# Notebook: a nanobody against a Clostridiaceae tRNA deacylase

## The target and its site

The target is Cys-tRNA(Pro)/Cys-tRNA(Cys) deacylase from Clostridiaceae, an enzyme that removes cysteine wrongly loaded onto proline tRNA. The sequence shown may be one domain of it.

Target sequence: MKKVKTNAMRLLEDQNIPYELLSFSLKADAITPEYIAEEIGKEVERIFKTIVTVGTSGNHYVFCLQIIEELDLKKAAKAAGEKSISLIDQRDLLKVAGYEKGGCSPVGMKKLYRTFYDAHALSFDRIIVSAGKRGYQIEVPVEGLLKATEGQTSDLLMETKSIFR

The structures and binding effects described here are all predictions; nothing was measured. The binder is a nanobody, and both chains are numbered sequentially from their first residue.

Starting binder sequence: QVQLVEYGGGSVQAGGYLRLSCVASGSTSSIFIVGWYRQAPGKERELVASIASSGFTSYADSVKGRFTISRDNAKNTVYLQMNSLKPEDTAVYYCAAASASARYFSYWGQGTQVTVSS

A model of the two together, with the target as the first chain:
């Protein structure tokens, strides 16, 4: 097995932030959140996706939230101090972040963009994000991840329909 | 600001139960999440259970199925029901709270001792 070392992993190591490298096969017919969770042996609620956005100002912002949830763009705009926020064109992801689709880590991007984690990240001691390469994840202490990205938490989730509590 | 006070600690035989309370006072409307941490002598503090304002709860693997976190918003109180207690649950238990924009839990109680004897 070849040794995998991404910009994200290198940055965490340089800051003495511990992490666990996890992997899953890209050969499945569908790469669902549940498939990823099963393959890496972790709770799906701990797996966070990274969304790169652009505000009305032209500035980029990074949002991290549970892979099973949806980003509320109005809440994202409020957190960033923007009039509105939209997702970047996927064709621009490599240029803006330095990562390919399906391998976008909040750690080790081309620039240090303002980074926001949904507040549910604080429900866990460690969460899972992309290692910066498709098929690879890293499990990182939440405090370490916030340090590495100079990140902050915010209320970011699009509320799903619930009639109960 | 926010003050947190823990209640309900004590000594119990293995297999027993305890219920901890965390009473919040002050500017409590800003609190998004409350967590229970514990620290045994010579060990690092660990997150045991958490409850968010949305109602989402989470548990450490070591306590799943035995501990239940809940809250009573009218009393500004969060509970930790601890069942089937084991000697390894012996620790000082701390209540902690954070706002939705916090980088870490900013408010902490003074802690309450839980001792489980075999």
């Amino acid at each position: 097995m070849k040794k995998v070392k991404t910009n994200a992993m290198r940055l965490l190591e340089d800051q003495n932030i511990p992490y666990e490298l996890l992997s899953f096969s890209l050969k499945a017919d569908a790469i669902t959140p549940e498939y990823i969770a099963e393959e890496i042996g972790k709770e799906v609620e701990r797996i966070f996706k990274t969304i790169v956005t652009v505000g009305t100002s032209g500035n980029h912002y990074v949002f991290c939230l549970q892979i099973i949830e949806e980003l509320d763009l109005k809440k994202a705009a409020k957190a960033a101090g923007e009039k509105s926020i939209s997702l970047i064109d996927q064709r621009d992801l490599l240029k803006v972040a330095g990562y390919e689709k399906g391998g976008c880590s909040p750690v080790g991007m081309k620039k240090l963009y303002r980074t926001f984690y949904d507040a549910h990240a604080l429900s866990f001691d460690r969460i899972i994000v992309s290692a910066g390469k498709r098929g690879y994840q890293i499990e990182v202490p939440v405090e370490g991840l916030l340090k590495a990205t100079e990140g902050q938490t915010s209320d970011l989730l699009m509320e799903t329909k619930s009639i109960f509590r | 600001q926010v003050q947190l006070v823990e209640y309900g600690g004590g000594s119990v035989q293995a297999g027993g139960y305890l219920r901890l309370s965390c009473v919040a006072s002050g500017s409590t409307s800003s609190i998004f999440i409350v967590g229970w941490y514990r620290q045994a002598p010579g060990k690092e503090r660990e997150l045991v259970a958490s409850i968010a304002s949305s109602g989402f709860t989470s548990y450490a693997d070591s306590v799943k199925g035995r501990f239940t976190i809940s809250r009573d918003n009218a009393k500004n109180t969060v509970y930790l029901q601890m069942n089937s207690l084991k000697p390894e649950d012996t620790a000082v238990y701390y209540c902690a709270a954070a706002s939705a924009s916090a980088r870490y839990f900013s408010y902490w109680g003074q802690g309450t001792q839980v001792t489980v004897s075999s």

In the starting model, the nanobody sits over a helix end and the loop after it, where the target shows Ala119, His120, Leu122, Ser123 and Phe124. CDR1 and CDR2 cover most of this patch. CDR3 reaches Leu122 too, but also runs beside a strand containing Thr153 and Ser154. At the edge, the binder's Lys64 forms a salt bridge with the target's Glu43.

## Phenylalanines of CDR1 and CDR2

Step 1 makes the mutation phenylalanine 32 to serine, in CDR1. The old ring lies against the target's Ala119 and His120. Predicted binding is greatly reduced, and the running best stays as it was. The model no longer places residue 32 with confidence. Serine is small and polar, so it probably cannot replace the ring's broad nonpolar surface.

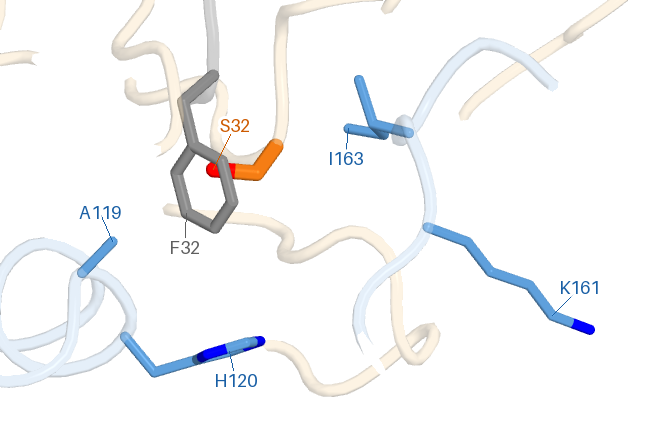
Close-up of phenylalanine 32 to serine, with the old side chain in gray, the new one in orange and the target's Ala119, His120, Lys161 and Ile163 in blue. These views use one predicted model apiece and draw its polar contacts as dashes; a bond that most other predictions lack is treated as absent in the text.

Step 2 turns to CDR2 with phenylalanine 56 to valine. The phenylalanine touches four target residues: Glu45, His120, Ser123 and Phe124. Against the running best, predicted binding is much weaker, so the mutation is dropped. Valine has no reliable modelled position. It is smaller and not aromatic, which likely leaves much of that surface uncovered.

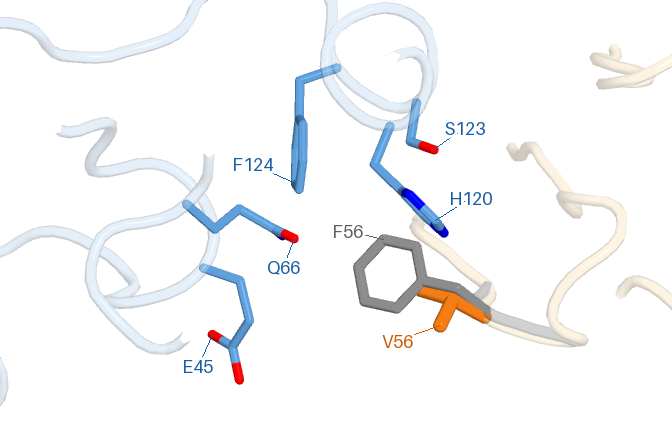
Close-up of phenylalanine 56 to valine, the variant laid onto the earlier design's pose, with the target's Glu45, Gln66, His120, Ser123 and Phe124.

## CDR3 beside Thr153, and a pairing with CDR1

Step 3 is alanine 102 to leucine, in CDR3. Alanine 102 uses its backbone to hydrogen-bond with the target's Thr153. Predicted binding is greatly reduced and the running best is kept. No trustworthy contact remains to be read at residue 102. Leucine still has a backbone, so the likelier problem is its extra bulk.

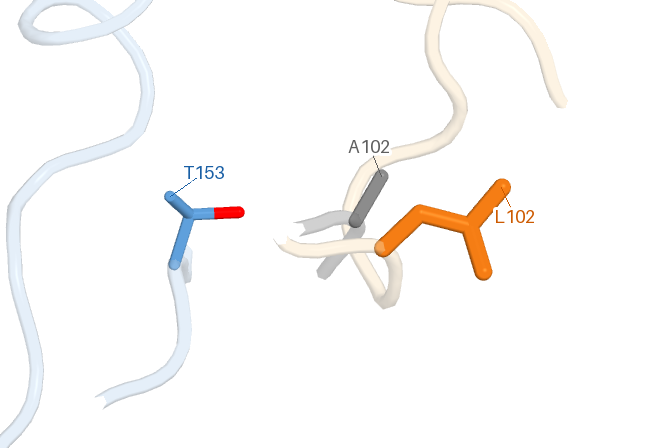
Close-up of alanine 102 to leucine, the variant laid onto the earlier design's pose, with the target's Thr153.

Step 4 combines two mutations, isoleucine 33 to threonine in CDR1 and arginine 103 to phenylalanine in CDR3. Isoleucine 33 rests on the target's Leu122 and Ser123, while the side chain of arginine 103 hydrogen-bonds to the backbone of Leu146 and Gly151. Together they leave predicted binding far weaker, and neither is carried forward. Both new residues lack a confident placement. The pair removes a greasy contact and a charged, hydrogen-bonding side chain at once, so the blame cannot be divided.

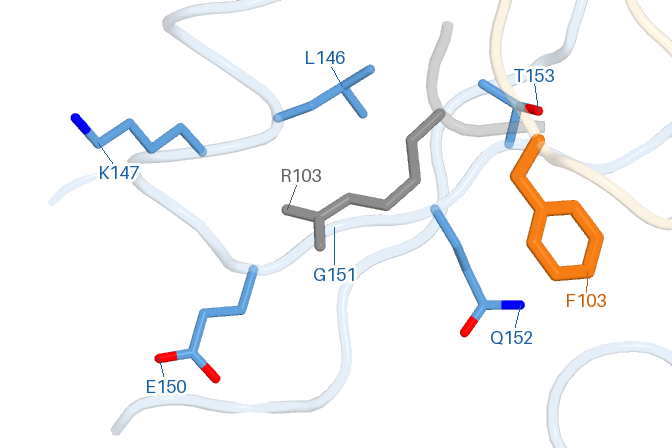
Close-up of arginine 103 to phenylalanine, the variant laid onto the earlier design's pose, with the target's Leu146, Lys147, Glu150, Gly151, Gln152 and Thr153.

## The CDR2 face

Step 5 pairs serine 54 to threonine with serine 58 to aspartate. Serine 54 hydrogen-bonds to the target's His120; serine 58 lies against Ser123 and Phe124. Predicted binding is much reduced, and the running best holds. Neither replacement is placed with confidence. Aspartate brings a negative charge to a spot beside an aromatic ring, a plausible cost, but the pairing hides each mutation's share.

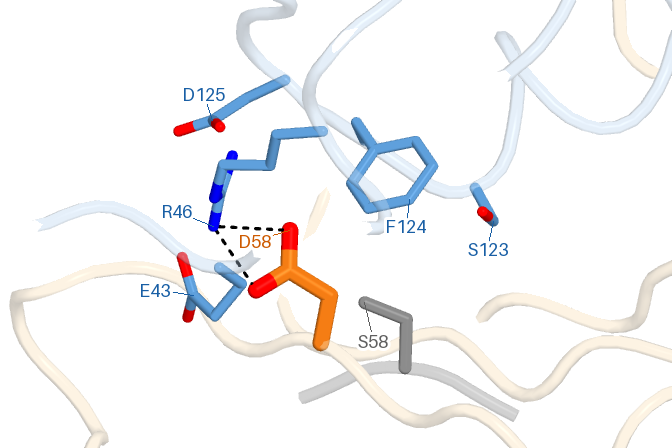
Close-up of serine 58 to aspartate, with the target's Glu43, Arg46, Ser123, Phe124 and Asp125.

Step 6 returns to position 56 with phenylalanine 56 to glutamine, replacing the same ring that covers Glu45, His120, Ser123 and Phe124. Predicted binding is essentially unchanged, and the running best keeps its phenylalanine. Glutamine still lies against His120 and hydrogen-bonds to the target's Gln66. Elsewhere, phenylalanine 32 reaches Asp155 and the backbone of serine 101 bonds to Thr153, while arginine 103 loses its bond to Leu146. The new polar contact may offset the lost aromatic surface.

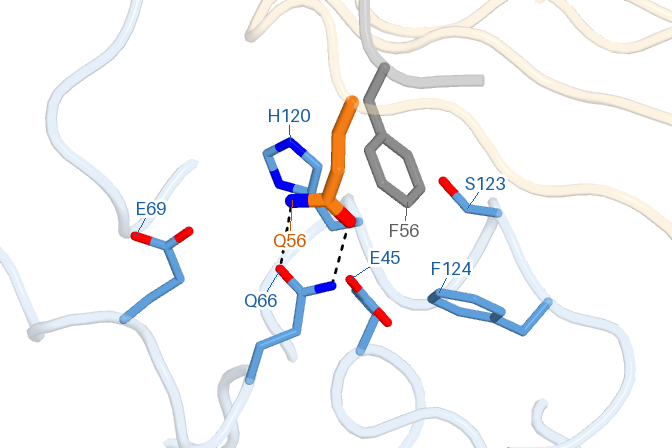
Close-up of phenylalanine 56 to glutamine, with the target's Glu45, Gln66, Glu69, His120, Ser123 and Phe124.

Step 7 puts another residue there: phenylalanine 56 to isoleucine, set against the same four contacts. Predicted binding is greatly reduced, so the running best stands. The modelled position of isoleucine is not dependable. Like valine, it offers neither an aromatic ring nor a side chain that can hydrogen-bond, which may be why glutamine fares better than both.

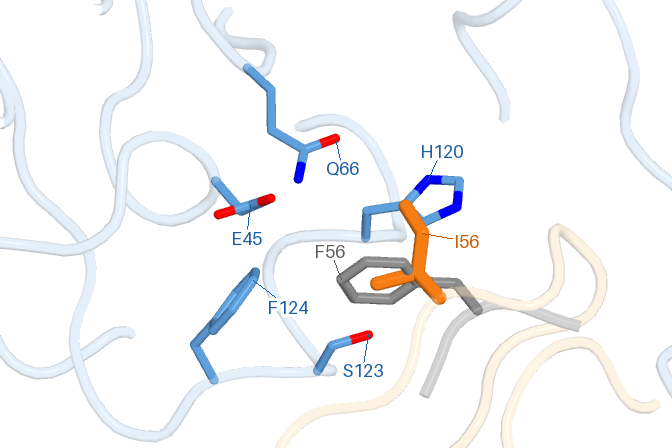
Close-up of phenylalanine 56 to isoleucine, with the target's Glu45, Gln66, His120, Ser123 and Phe124.

## Arginine 103 in CDR3

Step 8 is arginine 103 to proline, which removes the side chain that bonds to the backbone of Leu146 and Gly151. Predicted binding is about the same, and the running best is retained. Proline's own backbone bonds to Thr153, and its ring touches Ser154. Serine 58 gains a hydrogen bond to the target's Arg46, but isoleucine 33 loses Leu122, serine 54 loses His120 and phenylalanine 56 loses Ser123. The gains and losses seem to balance, which suggests that arginine's bonds are replaceable.

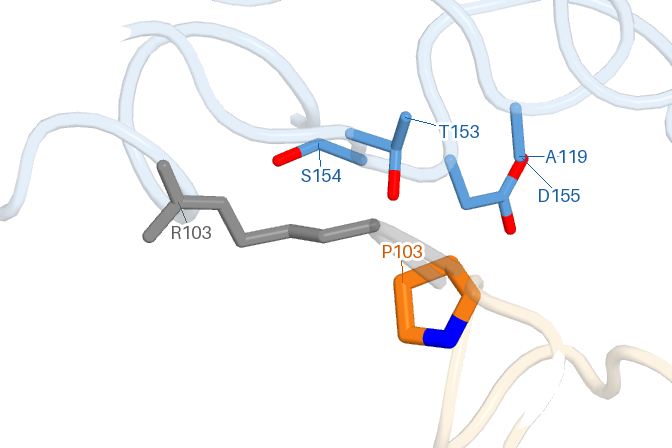
Close-up of arginine 103 to proline, the old binder laid onto the new pose, with the target's Ala119, Thr153, Ser154 and Asp155.

Step 9 makes arginine 103 to aspartate, at the same place near Leu146 and Gly151. Predicted binding is weaker, though the drop is less severe than for many mutations above, and the running best remains. Aspartate has no confident position. Since proline shows that losing the arginine need not be costly, the negative charge itself is a reasonable suspect.

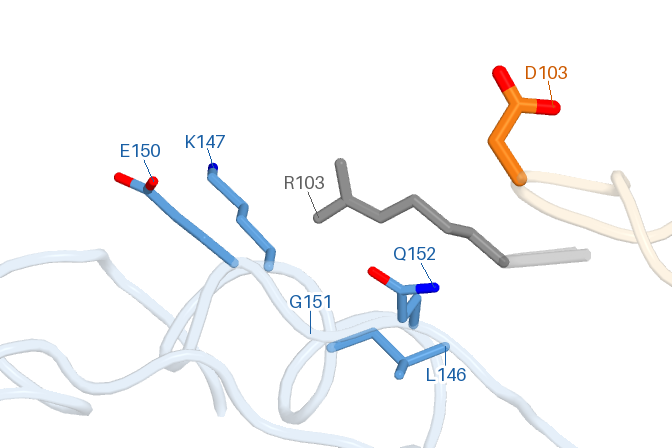
Close-up of arginine 103 to aspartate, the variant laid onto the earlier design's pose, with the target's Leu146, Lys147, Glu150, Gly151 and Gln152.

## Around His120 and Leu122

Step 10 joins serine 58 to arginine in CDR2 with alanine 98 to glutamate in CDR3. Serine 58 lies on Ser123 and Phe124, and alanine 98 only grazes Leu122. Predicted binding falls far below that of the running best, which is kept. Neither new side chain is reliably placed. Both are larger and charged, in a spot where small residues sat, but the two effects cannot be separated.

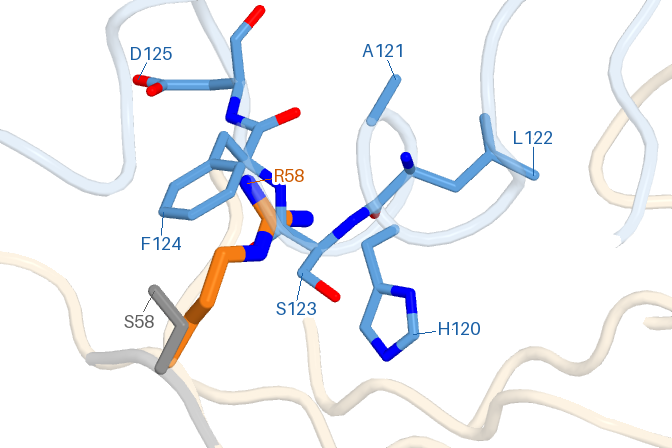
Close-up of serine 58 to arginine, the variant laid onto the earlier design's pose, with the target's His120, Ala121, Leu122, Ser123, Phe124 and Asp125.

Step 11 is alanine 52 to glutamine, in CDR2, where alanine makes only slight contact with His120. Predicted binding is unchanged, and alanine stays in the running best. Glutamine covers His120 and Ser123 and hydrogen-bonds to Ser123. Serine 58 bonds to Arg46, the binder's Asp61 pairs with the target's Arg126, and the backbone of arginine 103 bonds to Thr153. Against that, serine 54 loses His120, phenylalanine 56 loses Ser123, and the Lys64 to Glu43 salt bridge breaks. The new contacts probably just pay for the lost ones.

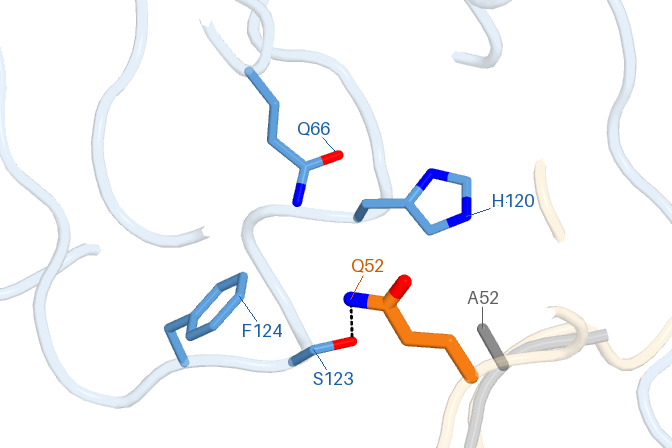
Close-up of alanine 52 to glutamine, with the target's Gln66, His120, Ser123 and Phe124.

## CDR3 from Leu122 to Thr153

Step 12 is phenylalanine 105 to tyrosine. The phenylalanine lies against the target's Leu122. Predicted binding is greatly improved, and tyrosine 105 enters the running best. Its ring keeps the Leu122 contact, and its side chain adds a hydrogen bond to that residue's backbone. Threonine 28 now touches Phe164, and arginine 103 touches Gln152. The added hydroxyl, on an otherwise similar ring, is the likely source of the gain.

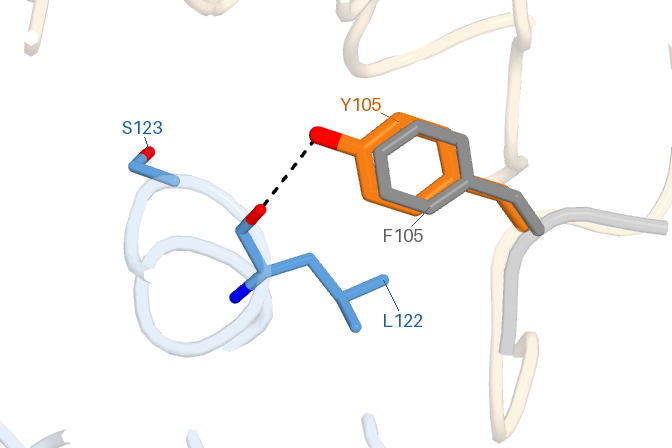
Close-up of phenylalanine 105 to tyrosine, with the target's Leu122 and Ser123.

Step 13 makes serine 101 to threonine on that new background. Serine 101 sits at the fringe of contact with Thr153 and Ser154. Predicted binding is improved, and threonine 101 is carried forward. Yet its contact is just as slight, now with Thr153 alone, so the contacts do not explain the gain.

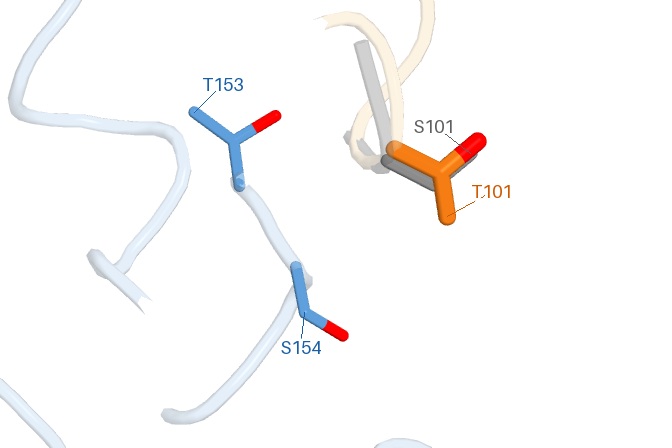
Close-up of serine 101 to threonine, with the target's Thr153 and Ser154.

Step 14 brings serine 99 to glutamate and tyrosine 104 to serine together. Serine 99 has no steady target contact, and tyrosine 104 merely brushes Leu122. Predicted binding is stronger again, and both mutations join the running best. Glutamate 99 still has no steady contact, and serine 104 brushes Leu122 as before. Nothing at the interface accounts for the improvement, nor can it be assigned to either mutation.

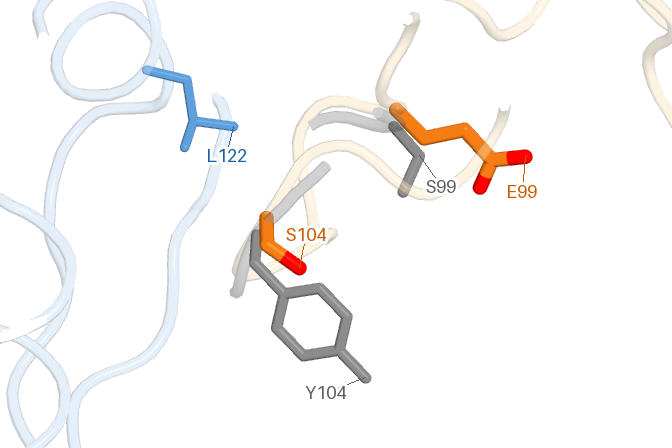
Close-up of tyrosine 104 to serine and serine 99 to glutamate, with the target's Leu122.

## CDR1 and CDR2 beside Phe164 and His120

Step 15 couples threonine 28 to valine in CDR1 with alanine 52 to valine in CDR2. Threonine 28 lies against Phe164, while alanine 52 lightly meets His120, Ser123 and Ile163. Predicted binding is greatly reduced, and the running best is left intact. Valine 28 keeps Phe164 and gains a backbone bond to Ser162; valine 52 has the same light contacts as alanine. Around them, serine 54 and phenylalanine 56 lose His120, phenylalanine 56 also loses Ser123, and lysine 64 comes near the like-charged Arg46. New bonds from tyrosine 59 to Arg46 and Asp61 to Arg126 do not make up for this. Which valine is responsible stays open.

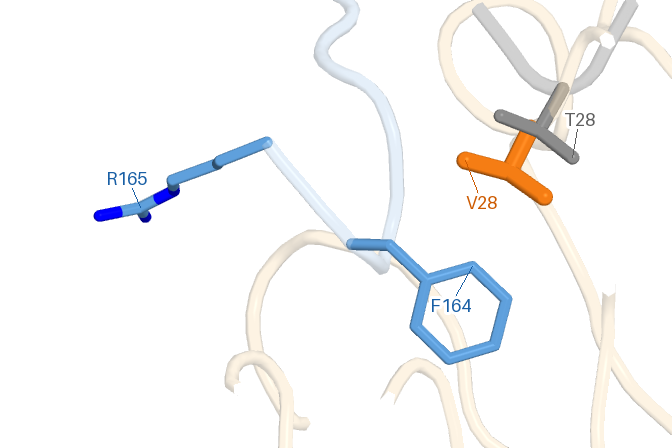
Close-up of threonine 28 to valine, with the target's Phe164 and Arg165.

## The final design

The overall best is the design from step 14, carrying tyrosine 105, threonine 101, glutamate 99 and serine 104. Its predicted binding is much stronger than that of the start.

Final binder sequence: QVQLVEYGGGSVQAGGYLRLSCVASGSTSSIFIVGWYRQAPGKERELVASIASSGFTSYADSVKGRFTISRDNAKNTVYLQMNSLKPEDTAVYYCAAAEATARSYSYWGQGTQVTVSS

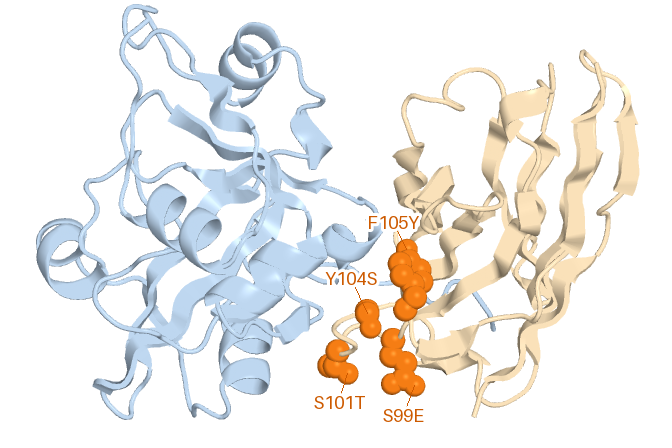
The whole final complex, with the target in pale blue, the binder in pale orange and the side chains that differ from the start as orange spheres.

## What this target wants from a binder

The predictions favor aromatic side chains over the helix end and its loop. Position 32 should keep its phenylalanine against Ala119 and His120. Position 56 suits phenylalanine, or glutamine as a polar stand-in, but not valine or isoleucine. At position 105, tyrosine is the clearest lesson: a ring for Leu122 plus a hydroxyl that can hydrogen-bond.

Along the strand, position 102 should stay small while its backbone bonds to Thr153, and threonine is preferred at 101 for reasons the contacts do not show. Position 103 accepts arginine or proline but not aspartate; phenylalanine was tried only alongside a change at 33. Glutamate 99 and serine 104 are favored as a pair.

Some advice is looser. Serine 58 is best left alone, since aspartate and arginine there both came with large predicted losses, though each had a partner mutation. Alanine 52 tolerates glutamine, while valine there is suspect only in company with valine 28. Above all, the predictions warn against giving up aromatic surface without a polar contact in return, and against adding bulk where CDR3 runs close to the strand.